Designing a minibinder for TmoT

The target is the Pseudomonas response regulator protein TmoT.

Target sequence: MFNSAIISVVDDDELILISLDSLLRSYGYTVNTYNSAYAFLESSGPEQTDCLISDIQMPGMCGVQMYEALAARNAHIPTLFITGMPGLPPQFSPRVRKPEGYFSKPFNTDALLACIERALKRRA

Starting binder: MIRLLDEDDLTIEYDPDTDEVYFYLTDDDGRERLVFVMSDAIYEIPKDFLIDRLRERLRERRAQ

Co-folded model of the target and the binder:
């Protein structure tokens, strides 16, 4: 076991959950996956998660709304966003911290892993 | 492109011009979706565990 950090992945796309779960576990992370923002918010994930990876466009509550809901609860989790749509990063309220990173799908694994390491150092 | 694996809804291809490894998962429509790209050096570290876990998870998904 090379890492004890808990990474949570939130995405309504099962293939993305399978891919990130498998990838991050192969690097020694503990991984929890959630198929909706509500599933994450209703779980113990906000209290346990060391780094959050979230899709932006999800049915019901989107990733930005989830991030702002976490901030309103004082759950300040280092967060990376992923998206299948080209374009500029979303605008966040000035009251919330900037996310650690923003990645398009399909994602570059080298860059994603480096961003996770930076996010985990910032938490410490 | 050189095909490294094509089993269990998982396809892995290597591009010798860029030294990059491409991972495709097959969706319910039978279409291959590129999910991530990694350098060969990054691939070599996790490859056996990553491949085994991806194949297991994709087999479980298919069985549902």
């Amino acid at each position: 076991m090379f890492n004890s950090a808990i990474i949570s992945v939130v995405d309504d796309d099962e293939l993305i959950l399978i891919s990130l779960d498998s990838l991050l576990r192969s690097y020694g992370y503990t991984v929890n996956t959630y198929n909706s923002a509500y599933a994450f918010l209703e779980s113990s994930g906000p209290e346990q998660t060391d780094c959050l990876i979230s899709d932006i466009q999800m049915p019901g509550m989107c990733g930005v709304q989830m991030y702002e809901a976490l901030a309103a609860r004082n759950a300040h989790i280092p967060t990376l966003f992923i998206t299948g749509m080209p374009g500029l990063p979303p605008q966040f309220s000035p009251r919330v911290r900037k996310p650690e990173g923003y990645f398009s799908k399909p994602f570059n694994t080298d860059a994603l892993l480096a961003c996770i390491e930076r996010a985990l150092k910032r938490r410490a | 492109m050189i095909r490294l694996l094509d089993e269990d809804d998982l396809t892995i291809e290597y591009d010798p011009d860029t030294d990059e490894v491409y991972f495709y998962l097959t969706d319910d429509d039978g279409r291959e979706r590129l999910v991530f790209v990694m350098s060969d050096a990054i691939y070599e570290i996790p490859k056996d565990f990553l491949i085994d876990r991806l194949r297991e998870r994709l087999r479980e998904r298919r069985a549902q």

All structures and binding effects here are computer predictions, not measurements.

1. Q: Would mutating the binder's arginine 33 to proline and arginine 61 to asparagine give a better binder? A: No, a far worse one is predicted, with no reliable placement on the target. Originally, Arg33 in strand 4 forms a salt bridge with target Asp13, and Arg61 in helix 1 forms one with target Glu14. Both charges go, and proline may also distort the strand, but neither mutation can be singled out.

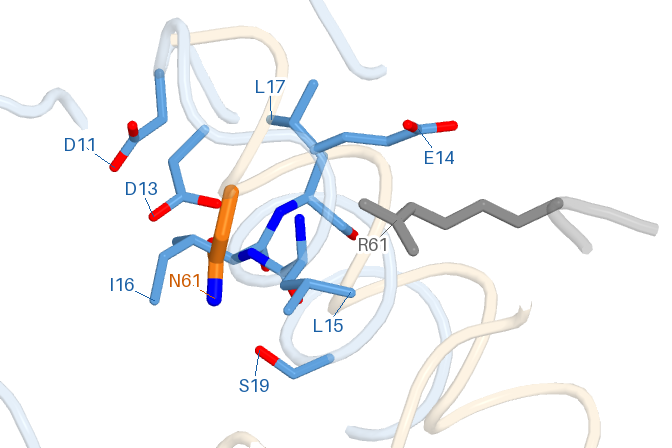
Arginine 61 to asparagine, overlaid on the earlier pose near target Glu14 and Leu15, with the old side chain gray, the new one orange and target residues blue. The close-ups each come from a single predicted structure, whose polar contacts are dashed; the description keeps to bonds found in a majority of the models.

2. Q: Does arginine 53 to phenylalanine do anything to binding? A: Yes, it greatly weakens predicted binding, leaving no dependable pose. The helix residue Arg53 pairs with target Asp21 and rests against target Ser22 and Arg25. A bulky, nonpolar ring probably suits this polar patch badly.

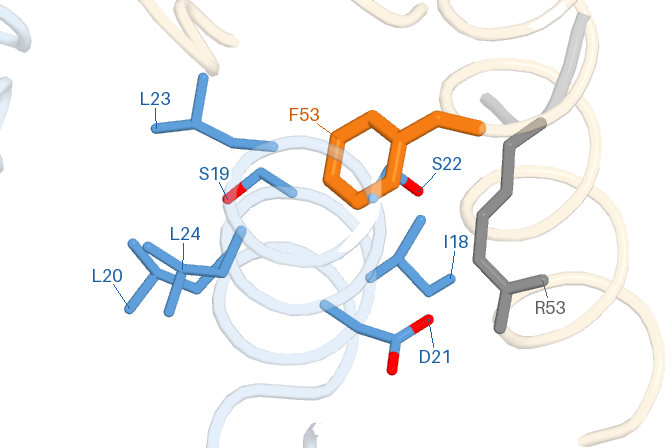
Arginine 53 to phenylalanine, overlaid on the earlier pose near target Asp21 and Ser22.

3. Q: Would aspartate 27 to glutamate with arginine 53 to glutamine make a stronger or a weaker candidate? A: Neither; it is predicted to be equivalent, and the starting design stays. The longer Glu27 in strand 3 reaches target Leu15. Gln53 keeps contact with target Ser22, giving up the salt bridge to Asp21 but also the like-charge encounter with Arg25, changes that may offset each other.

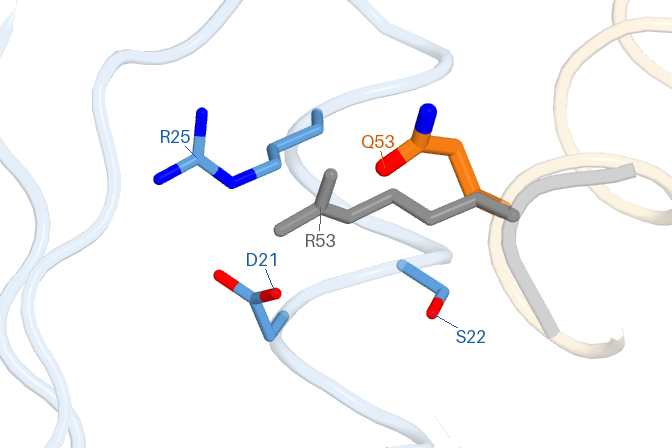
Arginine 53 to glutamine, with target Asp21, Ser22 and Arg25.

4. Q: Do valine 35 to glutamate and arginine 53 to glutamate together damage binding? A: They do; predicted binding suffers badly, and the pose becomes uncertain. Val35 normally lies against target Ser19 and bonds backbone to backbone with target Phe107. A charge there may be hard to bury, while Glu53 could repel target Asp21.

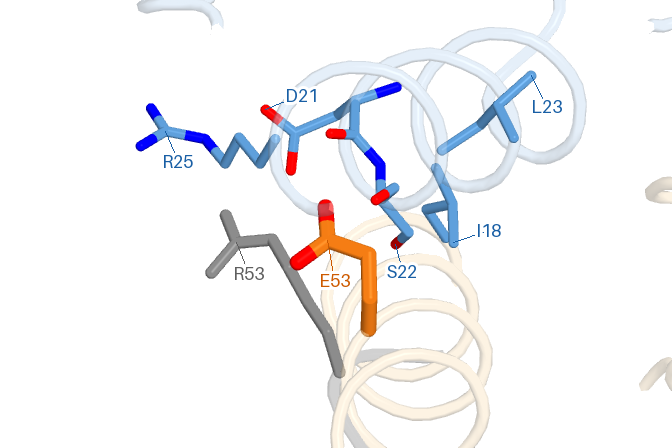
Arginine 53 to glutamate, overlaid on the earlier pose near target Asp21, Ser22 and Arg25.

5. Q: Is the version with proline 46 to histidine and arginine 61 to tyrosine better than the best design so far? A: Yes, it is predicted to be better, and both mutations are carried forward. In the helix, His46 keeps proline's contacts with target Ser26 and Tyr27 and adds hydrogen bonds to the side chain and backbone of Ser26. Tyr61 loses the salt bridge but still covers target Glu14, Leu15 and Ile18, a partly greasy surface that may suit a ring. Either mutation could supply the gain.

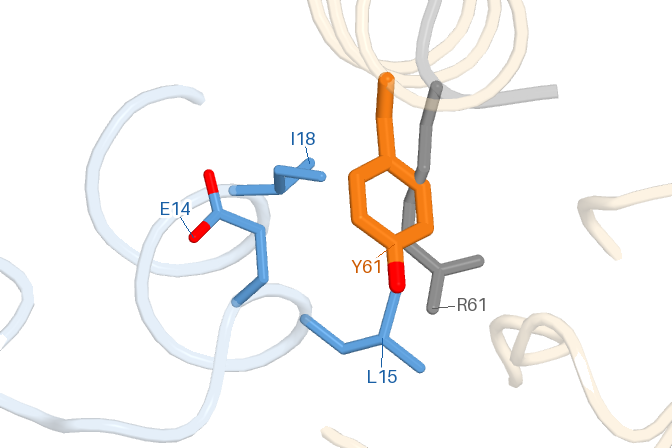
Arginine 61 to tyrosine, with target Glu14, Leu15 and Ile18.

6. Q: What is the verdict on leucine 25 to alanine? A: Unfavorable, with weaker predicted binding, so leucine stays. This strand 3 position touches target Leu15 in both designs, but alanine's methyl group probably buries less of that hydrophobic side chain.

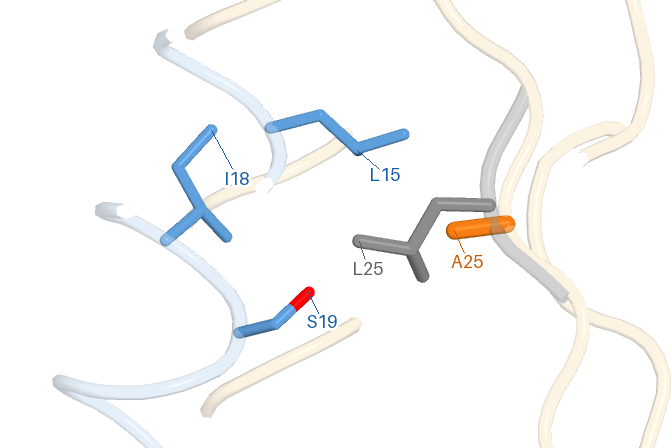
Leucine 25 to alanine, with target Leu15, Ile18 and Ser19.

7. Q: Would methionine 38 to tyrosine with arginine 57 to leucine give a better binder? A: No, the prediction is far worse. Tyr38 in strand 4 keeps contact with target Thr109 and also reaches Leu23, while Leu57 in the helix loses arginine's salt bridge to target Asp21. Binder Leu50 leaves target Leu23, and binder His46 loses a hydrogen bond to target Ser26. The larger ring may be crowding the helix, though the two mutations are not tested apart.

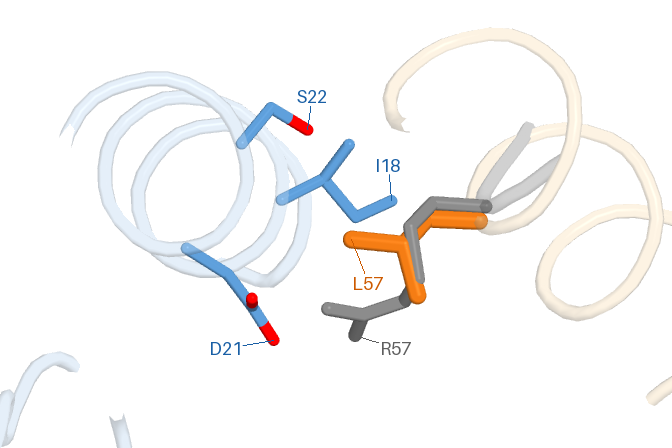
Arginine 57 to leucine, with target Ile18, Asp21 and Ser22.

8. Q: Does valine 37 to threonine do anything to binding? A: Yes, it strengthens predicted binding and joins the best design so far. This strand 4 residue keeps its backbone hydrogen bonds to target Phe107 and Thr109, and its new hydroxyl bonds to target Asn108, although binder Val35 loses its backbone bond to Phe107. Threonine retains valine's strand-friendly branched shape while offering a polar group, which plausibly suits this loop.

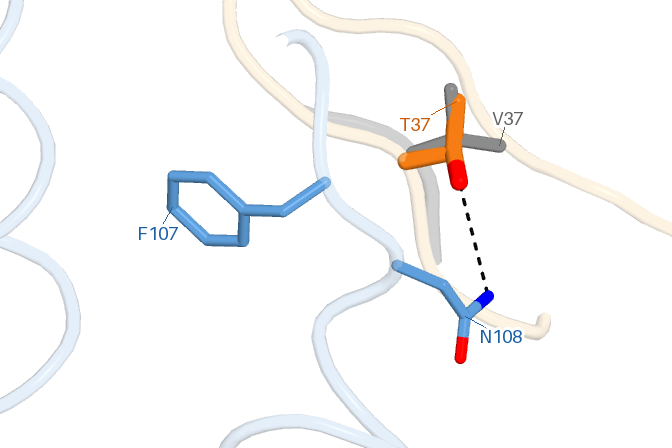
Valine 37 to threonine, with target Phe107 and Asn108.

9. Q: Would aspartate 27 to methionine with threonine 37 to serine make a stronger or a weaker candidate? A: Neither; the two designs seem equivalent in prediction, so Thr37 stays. Met27, like aspartate, only grazes target Leu15. Ser37 keeps the backbone pairing but loses the bond to target Asn108, suggesting that this bond alone does not explain threonine's advantage over valine.

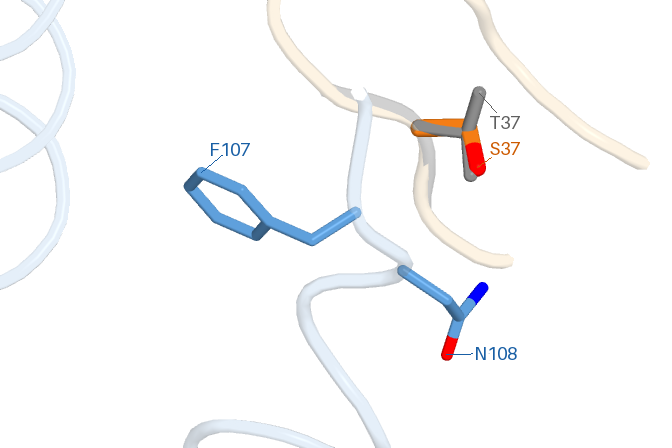
Threonine 37 to serine, with target Phe107 and Asn108.

10. Q: Do phenylalanine 36 to histidine and phenylalanine 49 to tyrosine damage binding? A: They do; predicted binding falls sharply. His36 in strand 4 keeps contact with target Ser19 and Phe107, adds hydrogen bonds to Ser19 and reaches Leu20 and Leu23. Tyr49 in the helix touches target Arg25 and Ser26 as before. Burying polar histidine among hydrophobic residues may cost more than its bonds repay, but Tyr49 could also contribute.

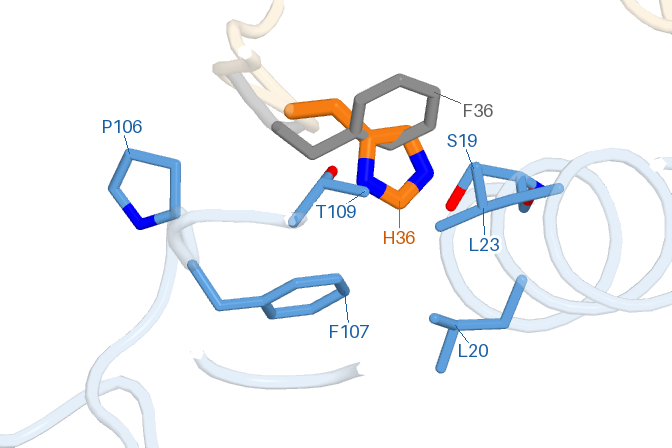
Phenylalanine 36 to histidine, with target Ser19, Leu20, Leu23 and Phe107.

11. Q: Is the arginine 33 to histidine version better than the best design so far? A: No, they are predicted to be on par, and arginine stays. His33 still rests on target Leu15 but lacks the salt bridge to target Asp13, which therefore appears dispensable.

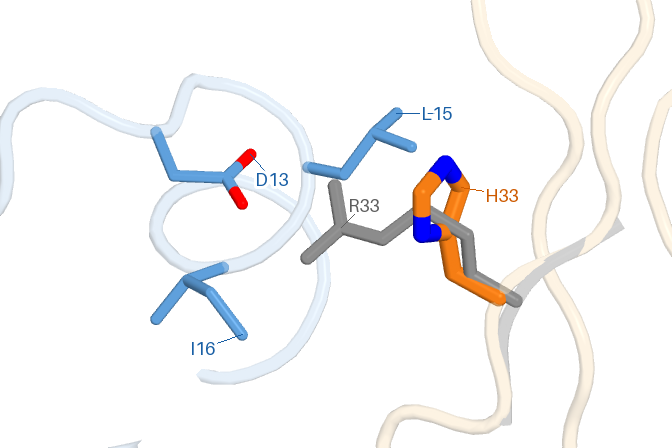
Arginine 33 to histidine, with target Asp13, Leu15 and Ile16.

12. Q: What is the verdict on arginine 57 to lysine with leucine 58 to aspartate? A: Unfavorable; predicted binding weakens. Lys57 touches target Ile18 but reproduces neither of arginine's salt bridges, to target Glu14 and Asp21. Leu58 brushes target Leu15 and Ile18, whereas Asp58 makes no lasting contact. An acid may be unwelcome beside this greasy, negatively charged stretch, though either mutation could be responsible.

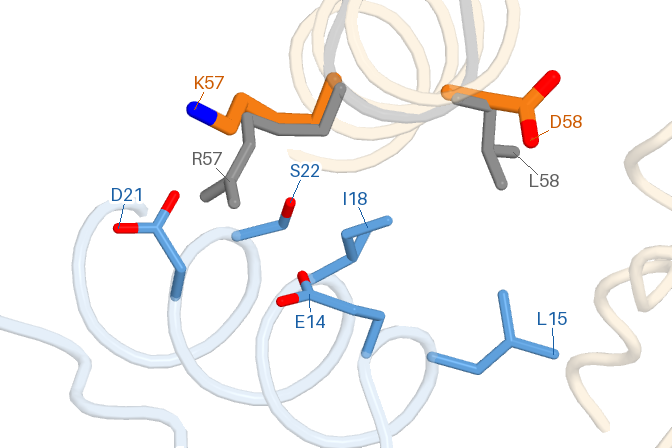
Arginine 57 to lysine and leucine 58 to aspartate, with target Glu14, Leu15, Ile18 and Asp21.

13. Q: Would glutamate 20 to glutamine with phenylalanine 36 to tryptophan give a better binder? A: No, a worse one is predicted. Gln20 in strand 3 gains a hydrogen bond to target Asn108. Trp36 adds contacts with target Leu23 and Thr109, but binder Ser39 loses its backbone bond to target Asp110. The larger ring may nudge the strand out of position.

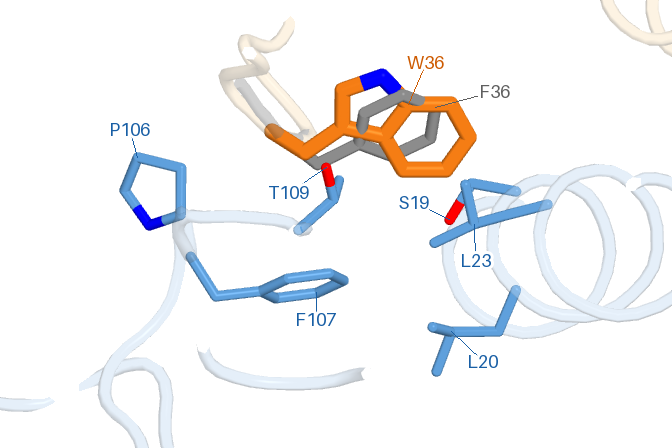
Phenylalanine 36 to tryptophan, with target Ser19, Leu23, Phe107 and Thr109.

14. Q: Does leucine 25 to arginine do anything to binding? A: Yes, it greatly weakens predicted binding. Arg25 of the binder hydrogen-bonds to target Ser19 instead of packing against Leu15, and binder Val35 loses its contact with Ser19. Taken with the alanine result, this suggests that position 25 needs a sizeable hydrophobic side chain.

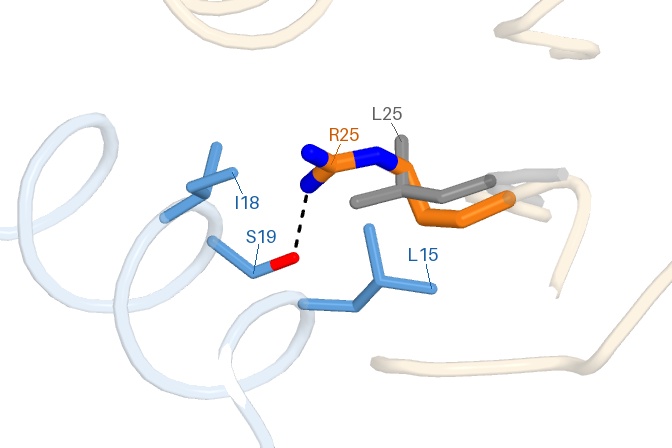
Leucine 25 to arginine, with target Leu15, Ile18 and Ser19.

15. Q: Would leucine 54 to threonine with tyrosine 61 to histidine make a stronger or a weaker candidate? A: Neither; predicted binding is equivalent, and the pair is not kept. Thr54 in the helix swaps packing against target Ser22 for hydrogen bonds to it. His61 still covers target Glu14 and Ile18 but misses Leu15. The gains and losses may cancel.

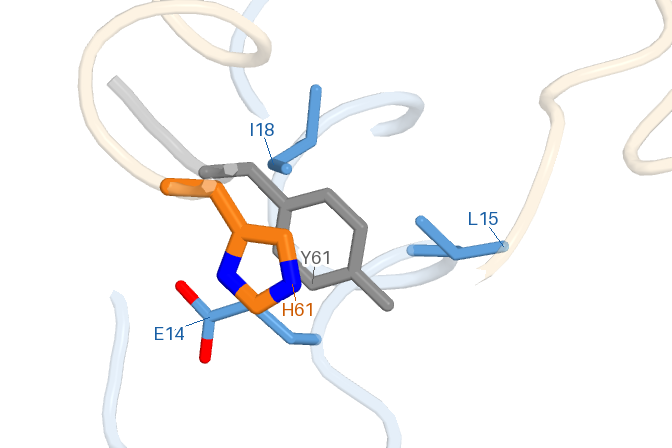
Tyrosine 61 to histidine, with target Glu14, Leu15 and Ile18.

16. Q: Does arginine 53 to asparagine damage binding? A: It doesn't; predicted binding is stable, though arginine stays. Asn53 loses the salt bridge to target Asp21, but hydrogen-bonds to Ser22 and brings no positive charge near target Arg25. Binder His46 also loosens its hold on target Ser26. As with glutamine, a neutral polar side chain appears sufficient here.

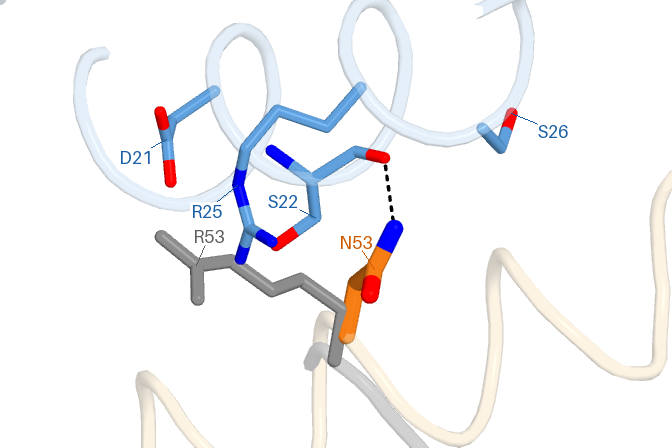
Arginine 53 to asparagine, with target Asp21, Ser22, Arg25 and Ser26.

17. Q: Is the serine 39 to alanine version better than the best design so far? A: No, it is predicted to be poorer. Ser39 in strand 4 holds target Asp110 through both side-chain and backbone hydrogen bonds, whereas Ala39 scarcely reaches it. Binder Thr37 also loses its bond to target Asn108. The serine hydroxyl probably secures this end of the strand.

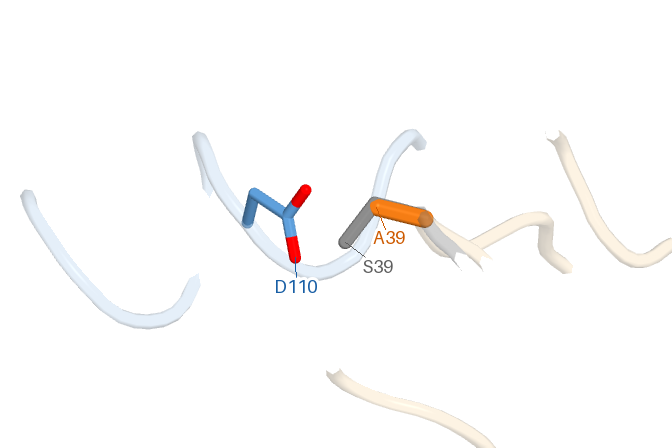
Serine 39 to alanine, with target Asp110.

18. Q: What is the verdict on glutamate 20 to glutamine with arginine 57 to alanine? A: Neutral; predicted binding is about unchanged, and neither is kept. Gln20 again bonds to target Asn108, while Ala57 loses both salt bridges and touches only target Ile18. Unless Gln20 compensates, those bridges matter little. That casts suspicion on Tyr38, Asp58 and Trp36 in the earlier pairs, without isolating them.

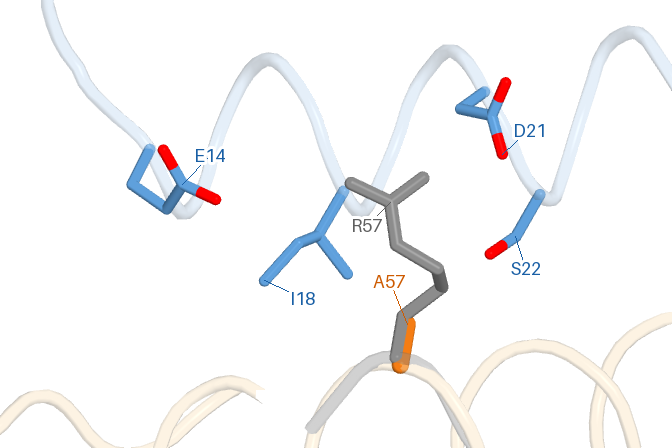
Arginine 57 to alanine, with target Glu14, Ile18, Asp21 and Ser22.

The best design overall is design 8, which combines valine 37 to threonine, proline 46 to histidine and arginine 61 to tyrosine. It is predicted to bind far better than the starting design, with a confidently modelled interface.

Final binder: MIRLLDEDDLTIEYDPDTDEVYFYLTDDDGRERLVFTMSDAIYEIHKDFLIDRLRERLREYRAQ

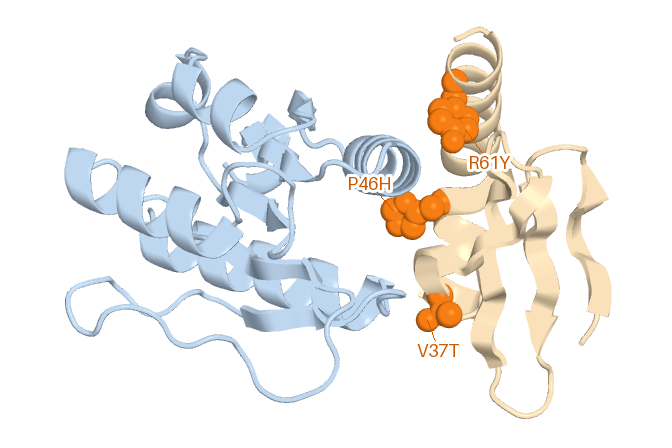
The final complex, with the target pale blue, the binder pale orange and the side chains that differ from the start as orange spheres.

The predictions favor a binder that lays a strand along target residues Pro106 to Asp110 and a helix along Glu14 to Tyr27. On the strands, they favor leucine at 25 against target Leu15, phenylalanine at 36 against Ser19 and Phe107, a small hydroxyl-bearing residue at 37 with its backbone paired to Phe107 and Thr109, and serine at 39 to hold Asp110. On the helix, they favor histidine at 46 beside target Ser26 together with tyrosine at 61 over Glu14, Leu15 and Ile18. Binder position 53 accepts arginine or a neutral amide, and the salt bridges from positions 33, 53 and 57 each appear replaceable.

The predictions disfavor shrinking or charging position 25, placing phenylalanine at 53 and removing the hydroxyl at 39. Proline at 33, acids at 35, 53 or 58, histidine or tryptophan at 36 and tyrosine at 38 are also suspect, though each appears only alongside another mutation. Extra contacts do not reliably improve predicted binding, especially when they replace hydrophobic packing.